# Mutations in a minibinder against 5-formyltetrahydrofolate cyclo-ligase

The target is 5-formyltetrahydrofolate cyclo-ligase from Acholeplasmataceae.

Target sequence: MNKSELRKLIVEKRTGISSKQKLESKQRIIEQIKEDEHFLKADFVGLYYPAHQEMDITELIMLYPNKVFAYPKIVNDKIMYLQIDKNTELKSSSFGVKEPIYGFDITSKLEVILVPALGMTQNNYRLGYGKGYFDKFFKVYPNAYKIGIIYEGEEVTFEPTSFDVPLDSYFKG

Starting binder sequence: NEELIRAIERLAREYVKAGREAQANSVGDYDLADFFKHEMDGALEELKRRNGDDPEKNTLAFRIFSKLWDEAA

The two are predicted to dock like this:
């Protein structure tokens, strides 16, 4: 099964997840994050604003008020991470995701990045959307500890190419 | 149930047309999952508003969108 077929299968499966199941899944992910030493040590964390099916872990902002969080923004076909807080305004990008309108660029300061994924391989390769922005980003910014976020049962198998960059770990919930 | 399918099809035709146009202008891969993420946030919220948070209806809607997406290729 190629990557496009895997993406379709997972997106379809996610449409069948109820609001109650999403809440339970989110809680299991938050519990794993709260015990992760890389996350606990980090002062600067890359987060994300969830698209429709993505797991919503934005409560971490409230749970860890002493950490600095950032959301990704696409500028000139590259990711940069802008610092956010509870008052940061978001707008829809040309890619259909919510992005901060402004904020300090803290890309080079990020110690941990929580990365949304459609699936993860046993070797920590991320199945994402077809644009490859995160793979390009991680080649330029390789030092942050990268944690994938998936729903339970979203482990997949595919052959990575030279353009794919593995994450450091993942949680499933 | 027949009325639900027709409403979904009407909505899907508009979004699929827009999504295929976006795909044609896209650099790199742009598949059904990208279409669903990019164009479907509004459509899914509209369906959720009309039908409630009903997983079975959401899956039906996805399958109708997927069929029309394939037909528009």
């Amino acid at each position: 099964m190629n990557k496009s077929e895997l993406r379709k299968l997972i997106v379809e499966k996610r449409t069948g997840i109820s609001s109650k199941q999403k809440l339970e899944s989110k809680q299991r992910i938050i519990e794993q994050i709260k015990e992760d030493e890389h996350f606990l040590k980090a002062d600067f964390v890359g987060l994300y604003y969830p698209a429709h099916q993505e797991m919503d872990i934005t409560e971490l902002i409230m749970l860890y008020p002493n950490k600095v969080f950032a959301y990704p923004k696409i500028v000139n076909d590259k990711i940069m991470y802008l610092q956010i807080d509870k008052n940061t305004e978001l707008k829809s990008s040309s890619f259909g995701v919510k992005e901060p309108i402004y904020g300090f660029d803290i890309t080079s300061k990020l110690e941990v990045i929580l990365v949304p994924a459609l699936g993860m391989t046993q070797n920590n390769y991320r199945l994402g959307y077809g644009k490859g922005y995160f793979d390009k980003f991680f080649k330029v910014y390789p030092n942050a500890y990268k944690i994938g976020i998936i729903y339970e049962g979203e482990e997949v198998t595919f052959e990575p190419t030279s353009f794919d960059v593995p994450l450091d770990s993942y949680f499933k919930g | 149930n027949e009325e639900l399918i027709r409403a979904i099809e009407r909505l899907a035709r508009e979004y699929v047309k827009a999504g295929r146009e976006a795909q044609a202008n896209s650099v790199g891969d742009y598949d059904l999952a990208d279409f669903f993420k990019h164009e479907m946030d509004g459509a899914l919220e509209e369906l959720k508003r009309r039908n409630g948070d009903d997983p079975e209806k959401n899956t039906l809607a996805f399958r109708i969108f997927s069929k029309l997406w394939d037909e528009a290729a």

Every structure and outcome here comes from prediction rather than measurement.

## Step 1: p.Leu32Asp

How does p.Leu32Asp rate as a change to the binder's predicted binding? Very harmful, most likely. Leu32, in the binder's second helix, rests against target Lys8. Aspartate could in principle pair with that lysine, but the variant has no reliable modelled pose, so lost nonpolar contact is only a possible cause. The starting design remains the baseline.

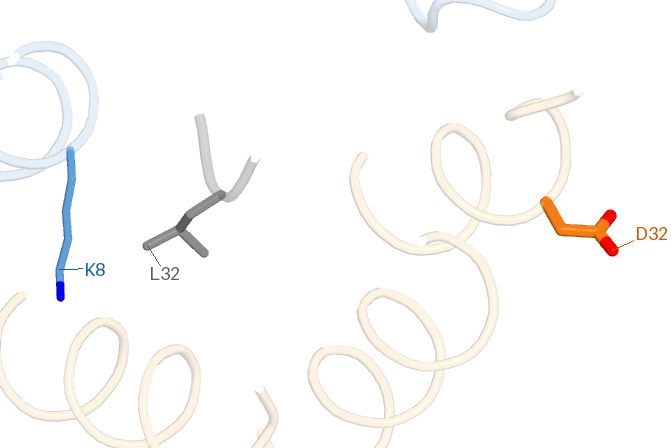
p.Leu32Asp overlaid on the baseline pose near target Lys8, with the old side chain gray, the new one orange and the target residue blue. In every panel, a dashed line is a polar contact in that particular model; the description keeps to bonds found in a majority of the models.

## Step 2: p.Lys37Phe + p.Asn58Gln + p.Phe62Tyr

Does p.Lys37Phe + p.Asn58Gln + p.Phe62Tyr leave predicted affinity unchanged? No, it rises sharply. In helix 2, binder Lys37 touches target Ala51 and Tyr129 and forms a salt bridge with Glu54. Phenylalanine instead lies against target Val11 and Tyr129, surfaces that suit a nonpolar ring. In helix 3, binder Gln58 keeps the contact with target Thr15. Binder Tyr62 stays against target Val11, Glu12 and Thr15 and adds a hydrogen bond to the Lys8 backbone.

The pose also shifts, bringing binder Tyr30, Asp34 and Phe35 against target Phe95, while binder Phe36 leaves target Val11. This step alone cannot divide the credit, and all three mutations enter the baseline.

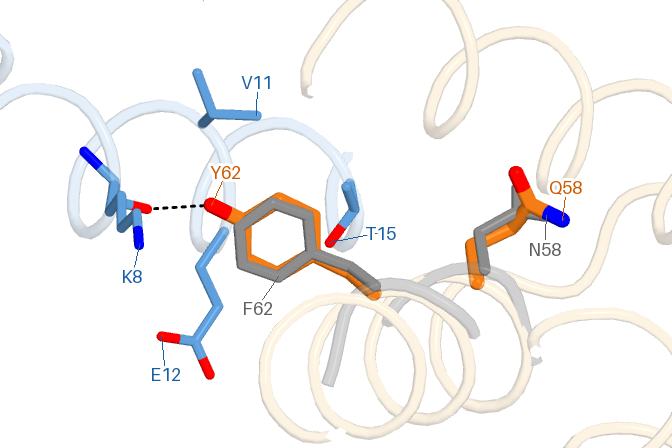
p.Phe62Tyr and p.Asn58Gln with target Lys8, Val11, Glu12 and Thr15.

## Step 3: p.Leu32Asp

Assume p.Leu32Asp is introduced into this new baseline. Is binding predicted to drop? No, it is predicted to rise. In the shifted pose, neither leucine nor aspartate here touches the target consistently, so there is probably little packing left to lose. Elsewhere, binder Tyr30 gains a hydrogen bond to target Ser94, and binder Phe36 meets target Lys8. The benefit may be indirect, and it shows how a mutation's effect depends on its background. Asp32 joins the baseline.

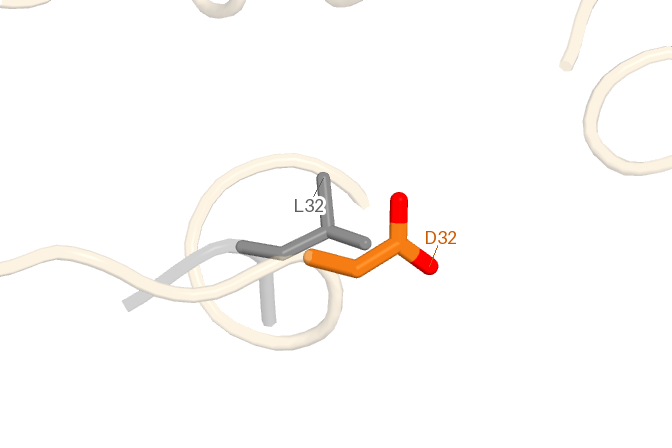
p.Leu32Asp, with no target residue near enough to draw.

## Step 4: p.Arg63Asn

How does p.Arg63Asn rate for predicted binding? Harmful, most likely. Binder Arg63, in helix 3, forms a salt bridge with target Glu12. Asparagine still touches that glutamate and hydrogen-bonds to it, but a neutral amide apparently cannot replace the positive charge. The baseline keeps Arg63.

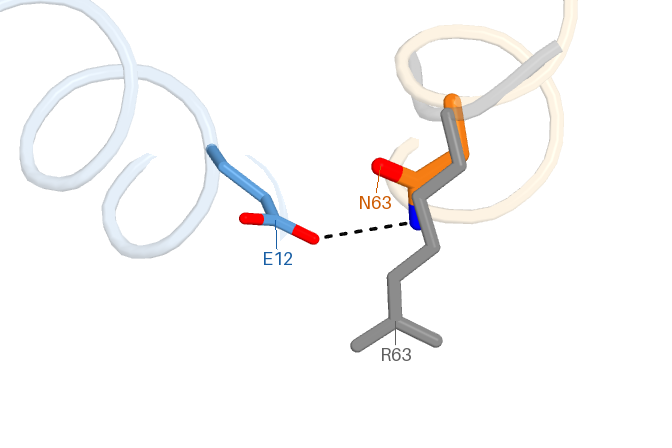
p.Arg63Asn beside target Glu12.

## Step 5: p.Tyr62Phe

Does p.Tyr62Phe leave predicted affinity intact? Yes, it stays about the same. Removing the hydroxyl costs the hydrogen bond to the backbone of target Lys8, but the ring still covers target Lys8, Val11, Glu12 and Thr15. The hydroxyl therefore seems dispensable and is unlikely to explain the gain in step 2. Tyr62 stays in the baseline.

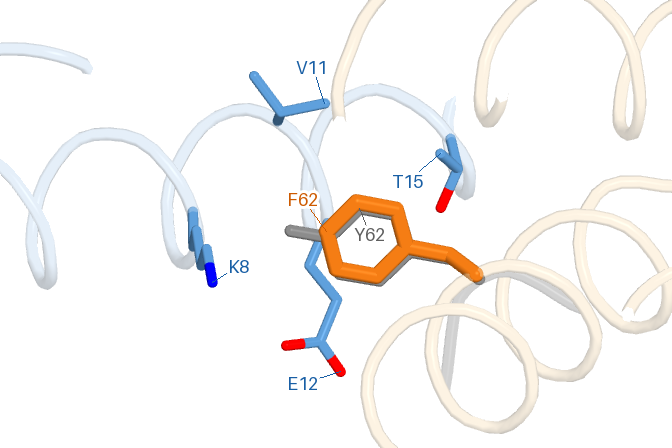
p.Tyr62Phe among target Lys8, Val11, Glu12 and Thr15.

## Step 6: p.Asp29Gly + p.Met40Lys + p.Tyr62Phe

Suppose p.Asp29Gly + p.Met40Lys + p.Tyr62Phe is introduced. Is binding predicted to drop? Yes, steeply, and no dependable pose emerges. In the baseline, the binder's loop residue Asp29 only grazes target Lys131, and its helix 2 residue Met40 only grazes target Val11. Since p.Tyr62Phe alone is tolerated, suspicion falls on the other mutations or the combination. Glycine may loosen the loop, and lysine may bring charge too near a nonpolar surface. None is kept.

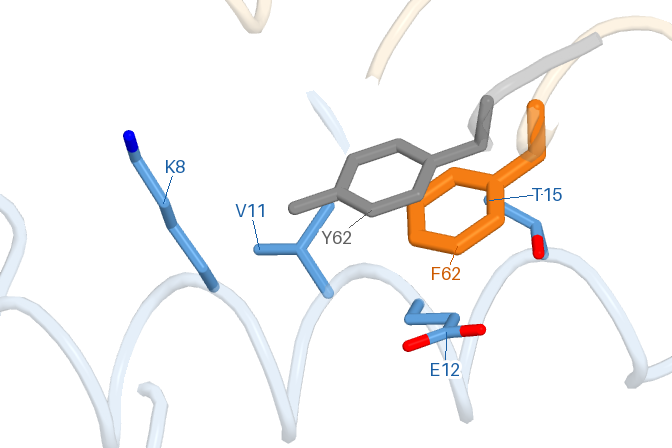
p.Tyr62Phe overlaid on the baseline pose, with target Lys8, Val11, Glu12 and Thr15.

## Step 7: p.Gln58Ser

How does p.Gln58Ser rate as a change to modelled binding? Neutral, most likely. Serine preserves the contact with target Thr15, so glutamine's length appears unnecessary. Binder Lys48 comes near the like-charged target Lys22 without an evident net cost. The baseline retains Gln58.

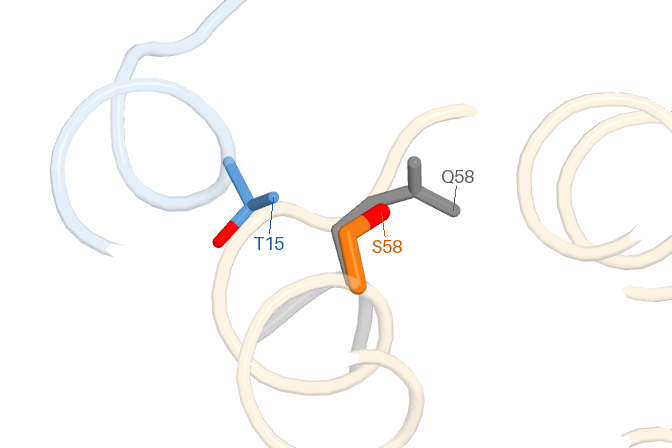
p.Gln58Ser next to target Thr15.

## Step 8: p.Phe36Trp

Does p.Phe36Trp leave computed affinity intact? No, it drops sharply. Binder Phe36, in helix 2, leans on target Lys8, whereas tryptophan meets target Val11. In helix 3, binder Thr59 loses its hydrogen bond to the backbone of target Gly16, suggesting that the larger ring disturbs how the helices sit. Phe36 stays.

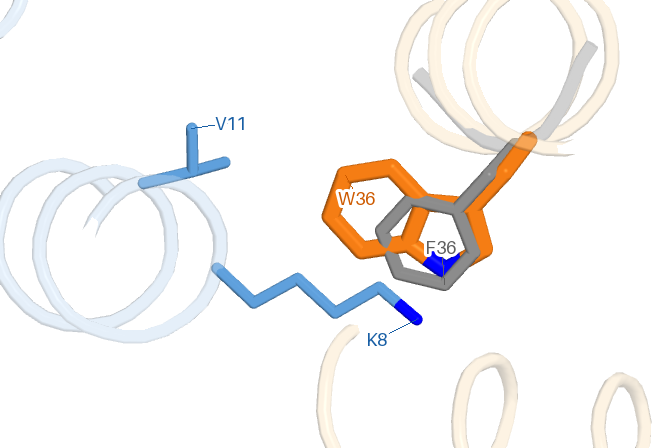
p.Phe36Trp with target Lys8 and Val11.

## Step 9: p.Tyr30Arg + p.Phe36Asp + p.Gln58Ala

Assume the binder carries p.Tyr30Arg + p.Phe36Asp + p.Gln58Ala. Is binding predicted to drop? Yes, greatly, and the variant cannot be placed with confidence. In the baseline, the binder's loop residue Tyr30 contacts target Ser94 and Phe95, while its Phe36 and Gln58 touch target Lys8 and Thr15, respectively. Exchanging aromatic rings for charged groups plausibly removes useful packing, though no single mutation can be blamed. The baseline stands.

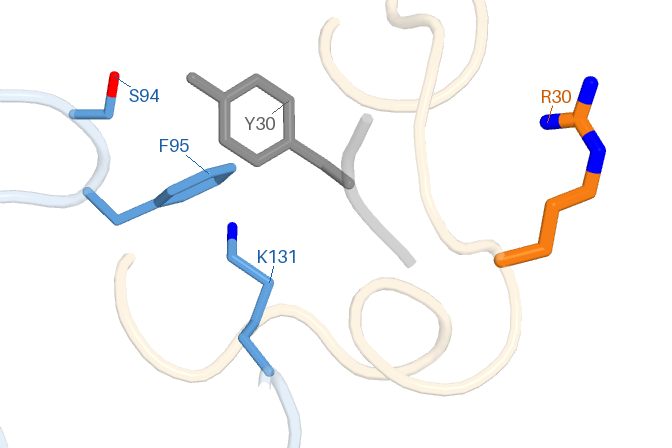
p.Tyr30Arg overlaid on the baseline pose, with target Ser94, Phe95 and Lys131.

## Step 10: p.Gln58Asn

How does p.Gln58Asn rate for predicted binding? Very harmful, most likely. Asparagine only brushes target Thr15. Binder Thr59 loses its hydrogen bonds to target Thr15 and Gly16, and binder Tyr62 also leaves that threonine, which binder Leu44 now touches. Shortening alone is no explanation, because serine is tolerated; asparagine's shape or weak helix preference may be responsible. The baseline keeps Gln58, which this reversal suggests contributes to the gain in step 2.

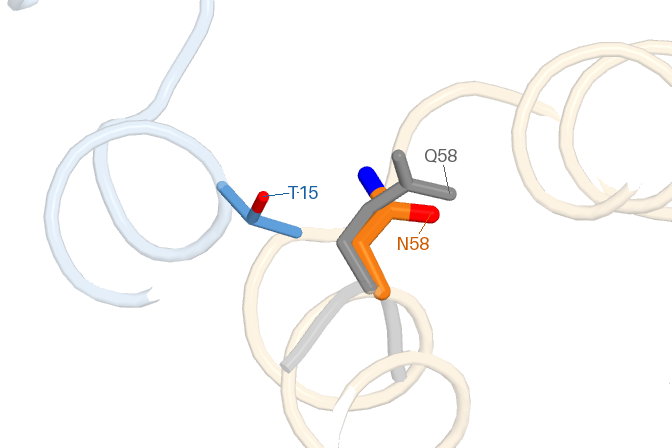
p.Gln58Asn beside target Thr15.

## Step 11: p.Phe37His + p.Asp53Glu + p.Pro55Ser

Does p.Phe37His + p.Asp53Glu + p.Pro55Ser leave predicted affinity intact? No, it falls a long way. The binder's more polar His37 still touches target Val11 and Tyr129 but loses Arg7. In the binder's loop, Glu53 preserves the hydrogen bonds to target Ser19, while Ser55, early in helix 3, keeps target Gly16 but loses Ser18. Binder Phe36 also leaves target Lys8, and binder Asp29 nears the like-charged target Asp77. Thinner packing at binder positions 37 and 55 is a plausible cause, though neither is isolated. The baseline is unchanged.

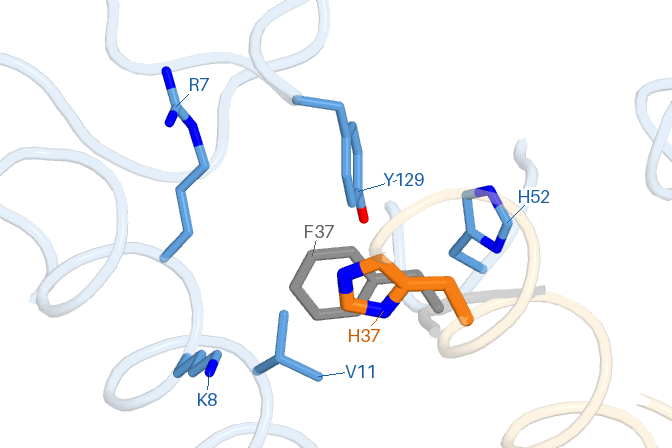
p.Phe37His with target Arg7, Lys8, Val11, His52 and Tyr129.

## Step 12: p.His38Ile

If p.His38Ile is introduced, is binding predicted to drop? Yes, it is. Binder His38, in helix 2, lies against target Phe95 and hydrogen-bonds to its backbone. Isoleucine keeps the nonpolar contact, but its side chain cannot make that bond, and binder Phe35 also loses touch with target Phe95. The site seems to reward a polar group as well as bulk. His38 stays.

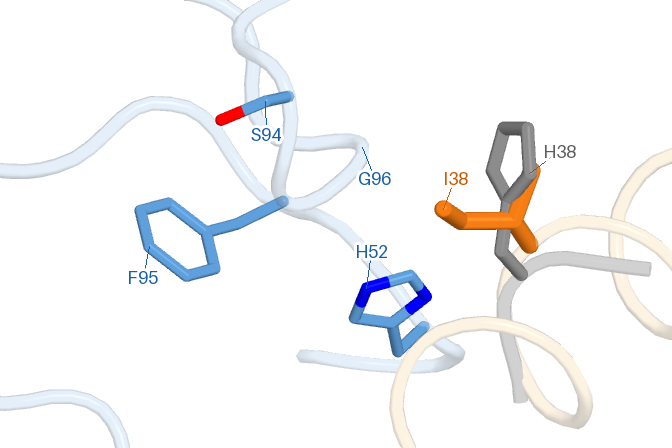
p.His38Ile with target His52, Ser94, Phe95 and Gly96.

## Step 13: p.Tyr30Leu + p.His38Gly + p.Gln58Met

How does p.Tyr30Leu + p.His38Gly + p.Gln58Met rate for modelled binding? Harmful, most likely. Binder Leu30 holds on to target Phe95 but loses Ser94. Binder Gly38 gives up the backbone hydrogen bond and scarcely reaches target His52 and Phe95, while binder Met58 still meets target Thr15. Binder Asp29 again approaches target Asp77. A looser grip around target Phe95 would fit step 12, but the effects cannot be separated. None is carried forward.

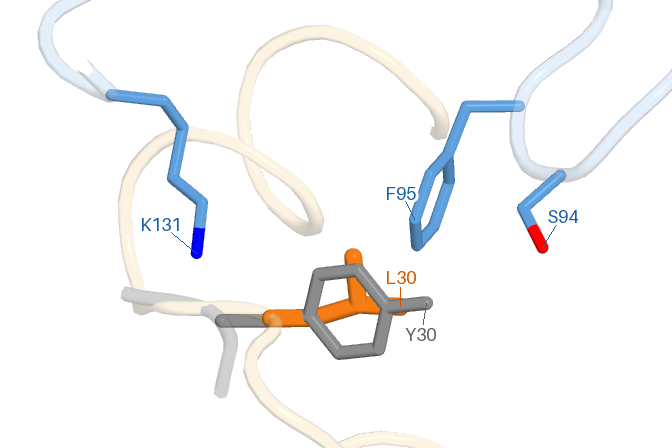
p.Tyr30Leu with target Ser94, Phe95 and Lys131.

## Step 14: p.Met40Tyr

Does p.Met40Tyr leave expected affinity intact? No, it drops steeply. Methionine makes only glancing contact with target Val11, whereas tyrosine settles against target Thr15. Meanwhile, binder Tyr30 and Phe36 lose their packing with target Ser94 and Lys8, binder Thr59 loses its bond to target Gly16, and binder Lys48 nears target Lys22. The rigid ring probably wins its contact by displacing others. The baseline keeps Met40.

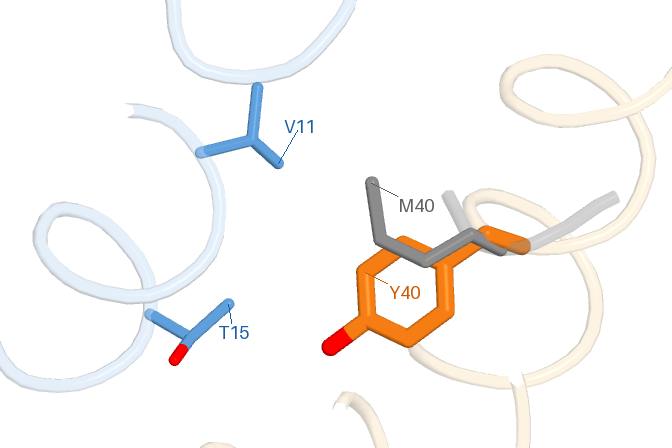
p.Met40Tyr with target Val11 and Thr15.

## Step 15: p.Phe37Tyr + p.Asp41Lys + p.Tyr62Arg

Assume p.Phe37Tyr + p.Asp41Lys + p.Tyr62Arg is introduced. Is binding predicted to drop? Yes, severely, with no trustworthy pose to inspect. In the baseline, binder Asp41 in helix 2 hydrogen-bonds to target His52, and lysine reverses its charge. The other mutations add a hydroxyl to one ring bordering target Val11 and replace another with a charged chain. Any of these could hurt, and none is kept.

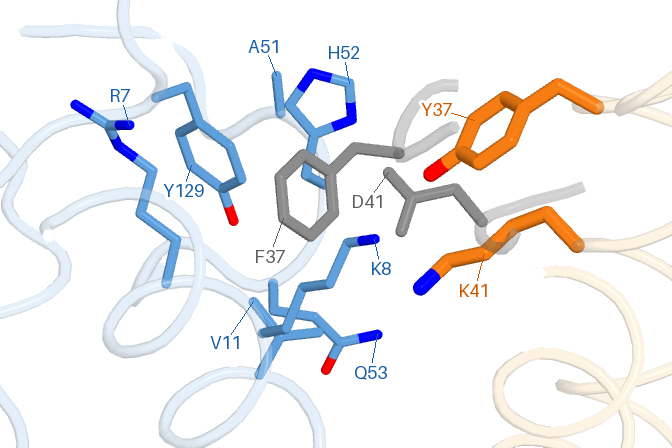
p.Phe37Tyr and p.Asp41Lys overlaid on the baseline pose, with target Arg7, Lys8, Val11, Ala51, His52, Gln53 and Tyr129.

## Step 16: p.Ala33Asp

How does p.Ala33Asp rate for predicted binding? Beneficial, most likely. Binder Ala33, in helix 2, hardly reaches target Tyr129. Aspartate hydrogen-bonds to target Ser4 and forms salt bridges with Arg7 and Lys8, complementing this positive stretch of target helix. Binder Phe37 and Tyr62 also close against target Lys8. These gains apparently outweigh binder Tyr30 leaving target Ser94 and binder Asp53 losing its bond to the backbone of target Ser19. Asp33 joins the baseline.

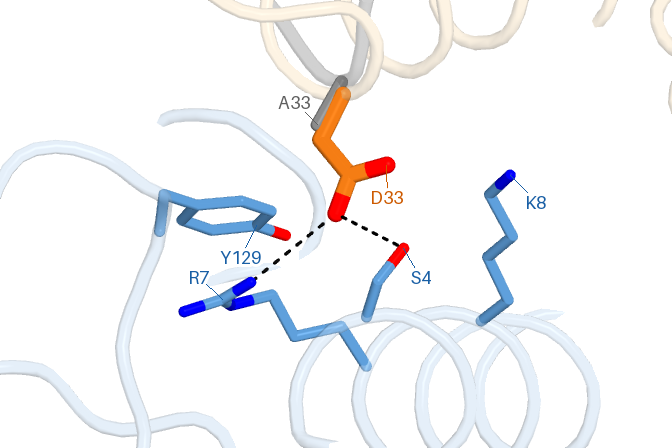
p.Ala33Asp with target Ser4, Arg7, Lys8 and Tyr129.

## The resulting design and what the predictions favor

The best design carries p.Leu32Asp + p.Ala33Asp + p.Lys37Phe + p.Asn58Gln + p.Phe62Tyr. Its interface is confidently modelled, and its predicted binding is far better than that of the start.

Final binder sequence: NEELIRAIERLAREYVKAGREAQANSVGDYDDDDFFFHEMDGALEELKRRNGDDPEKQTLAYRIFSKLWDEAA

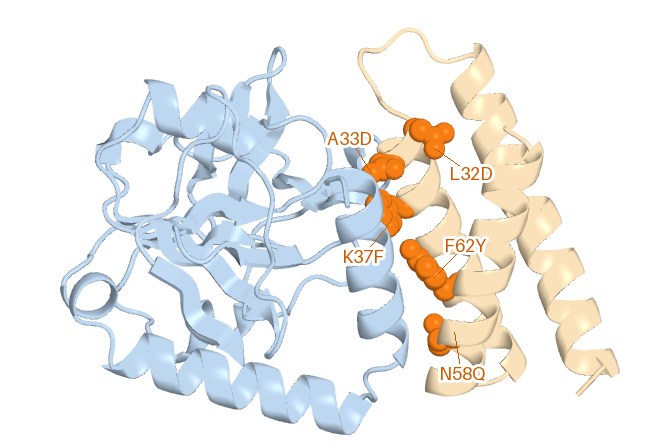
The whole final complex, with the target pale blue, the binder pale orange and side chains that differ from the start as orange spheres.

Along the target helix from Ser4 to Gly16, the predictions favor aromatic packing flanked by complementary charges. The binder supplies the rings through Phe36, Phe37 and either tyrosine or phenylalanine at 62. Its Asp33 pairs with target Arg7 and Lys8, and its Arg63 with target Glu12. Near target Thr15, glutamine or serine suits binder position 58, beside the hydrogen-bonding Thr59.

At the target's loops, the predictions favor a side chain at binder position 38 that both touches target Phe95 and bonds to its backbone, as histidine does. Binder Tyr30, Asp41, Asp53 and Pro55 also contact these loops, but are changed only in combinations, so their individual worth is less certain.

The predictions disfavor extra bulk in the form of binder Trp36 or Tyr40, asparagine at 58, and loss of the charge at 63. They favor aspartate at binder position 32 only in the shifted pose, where leucine no longer makes steady contact with the target.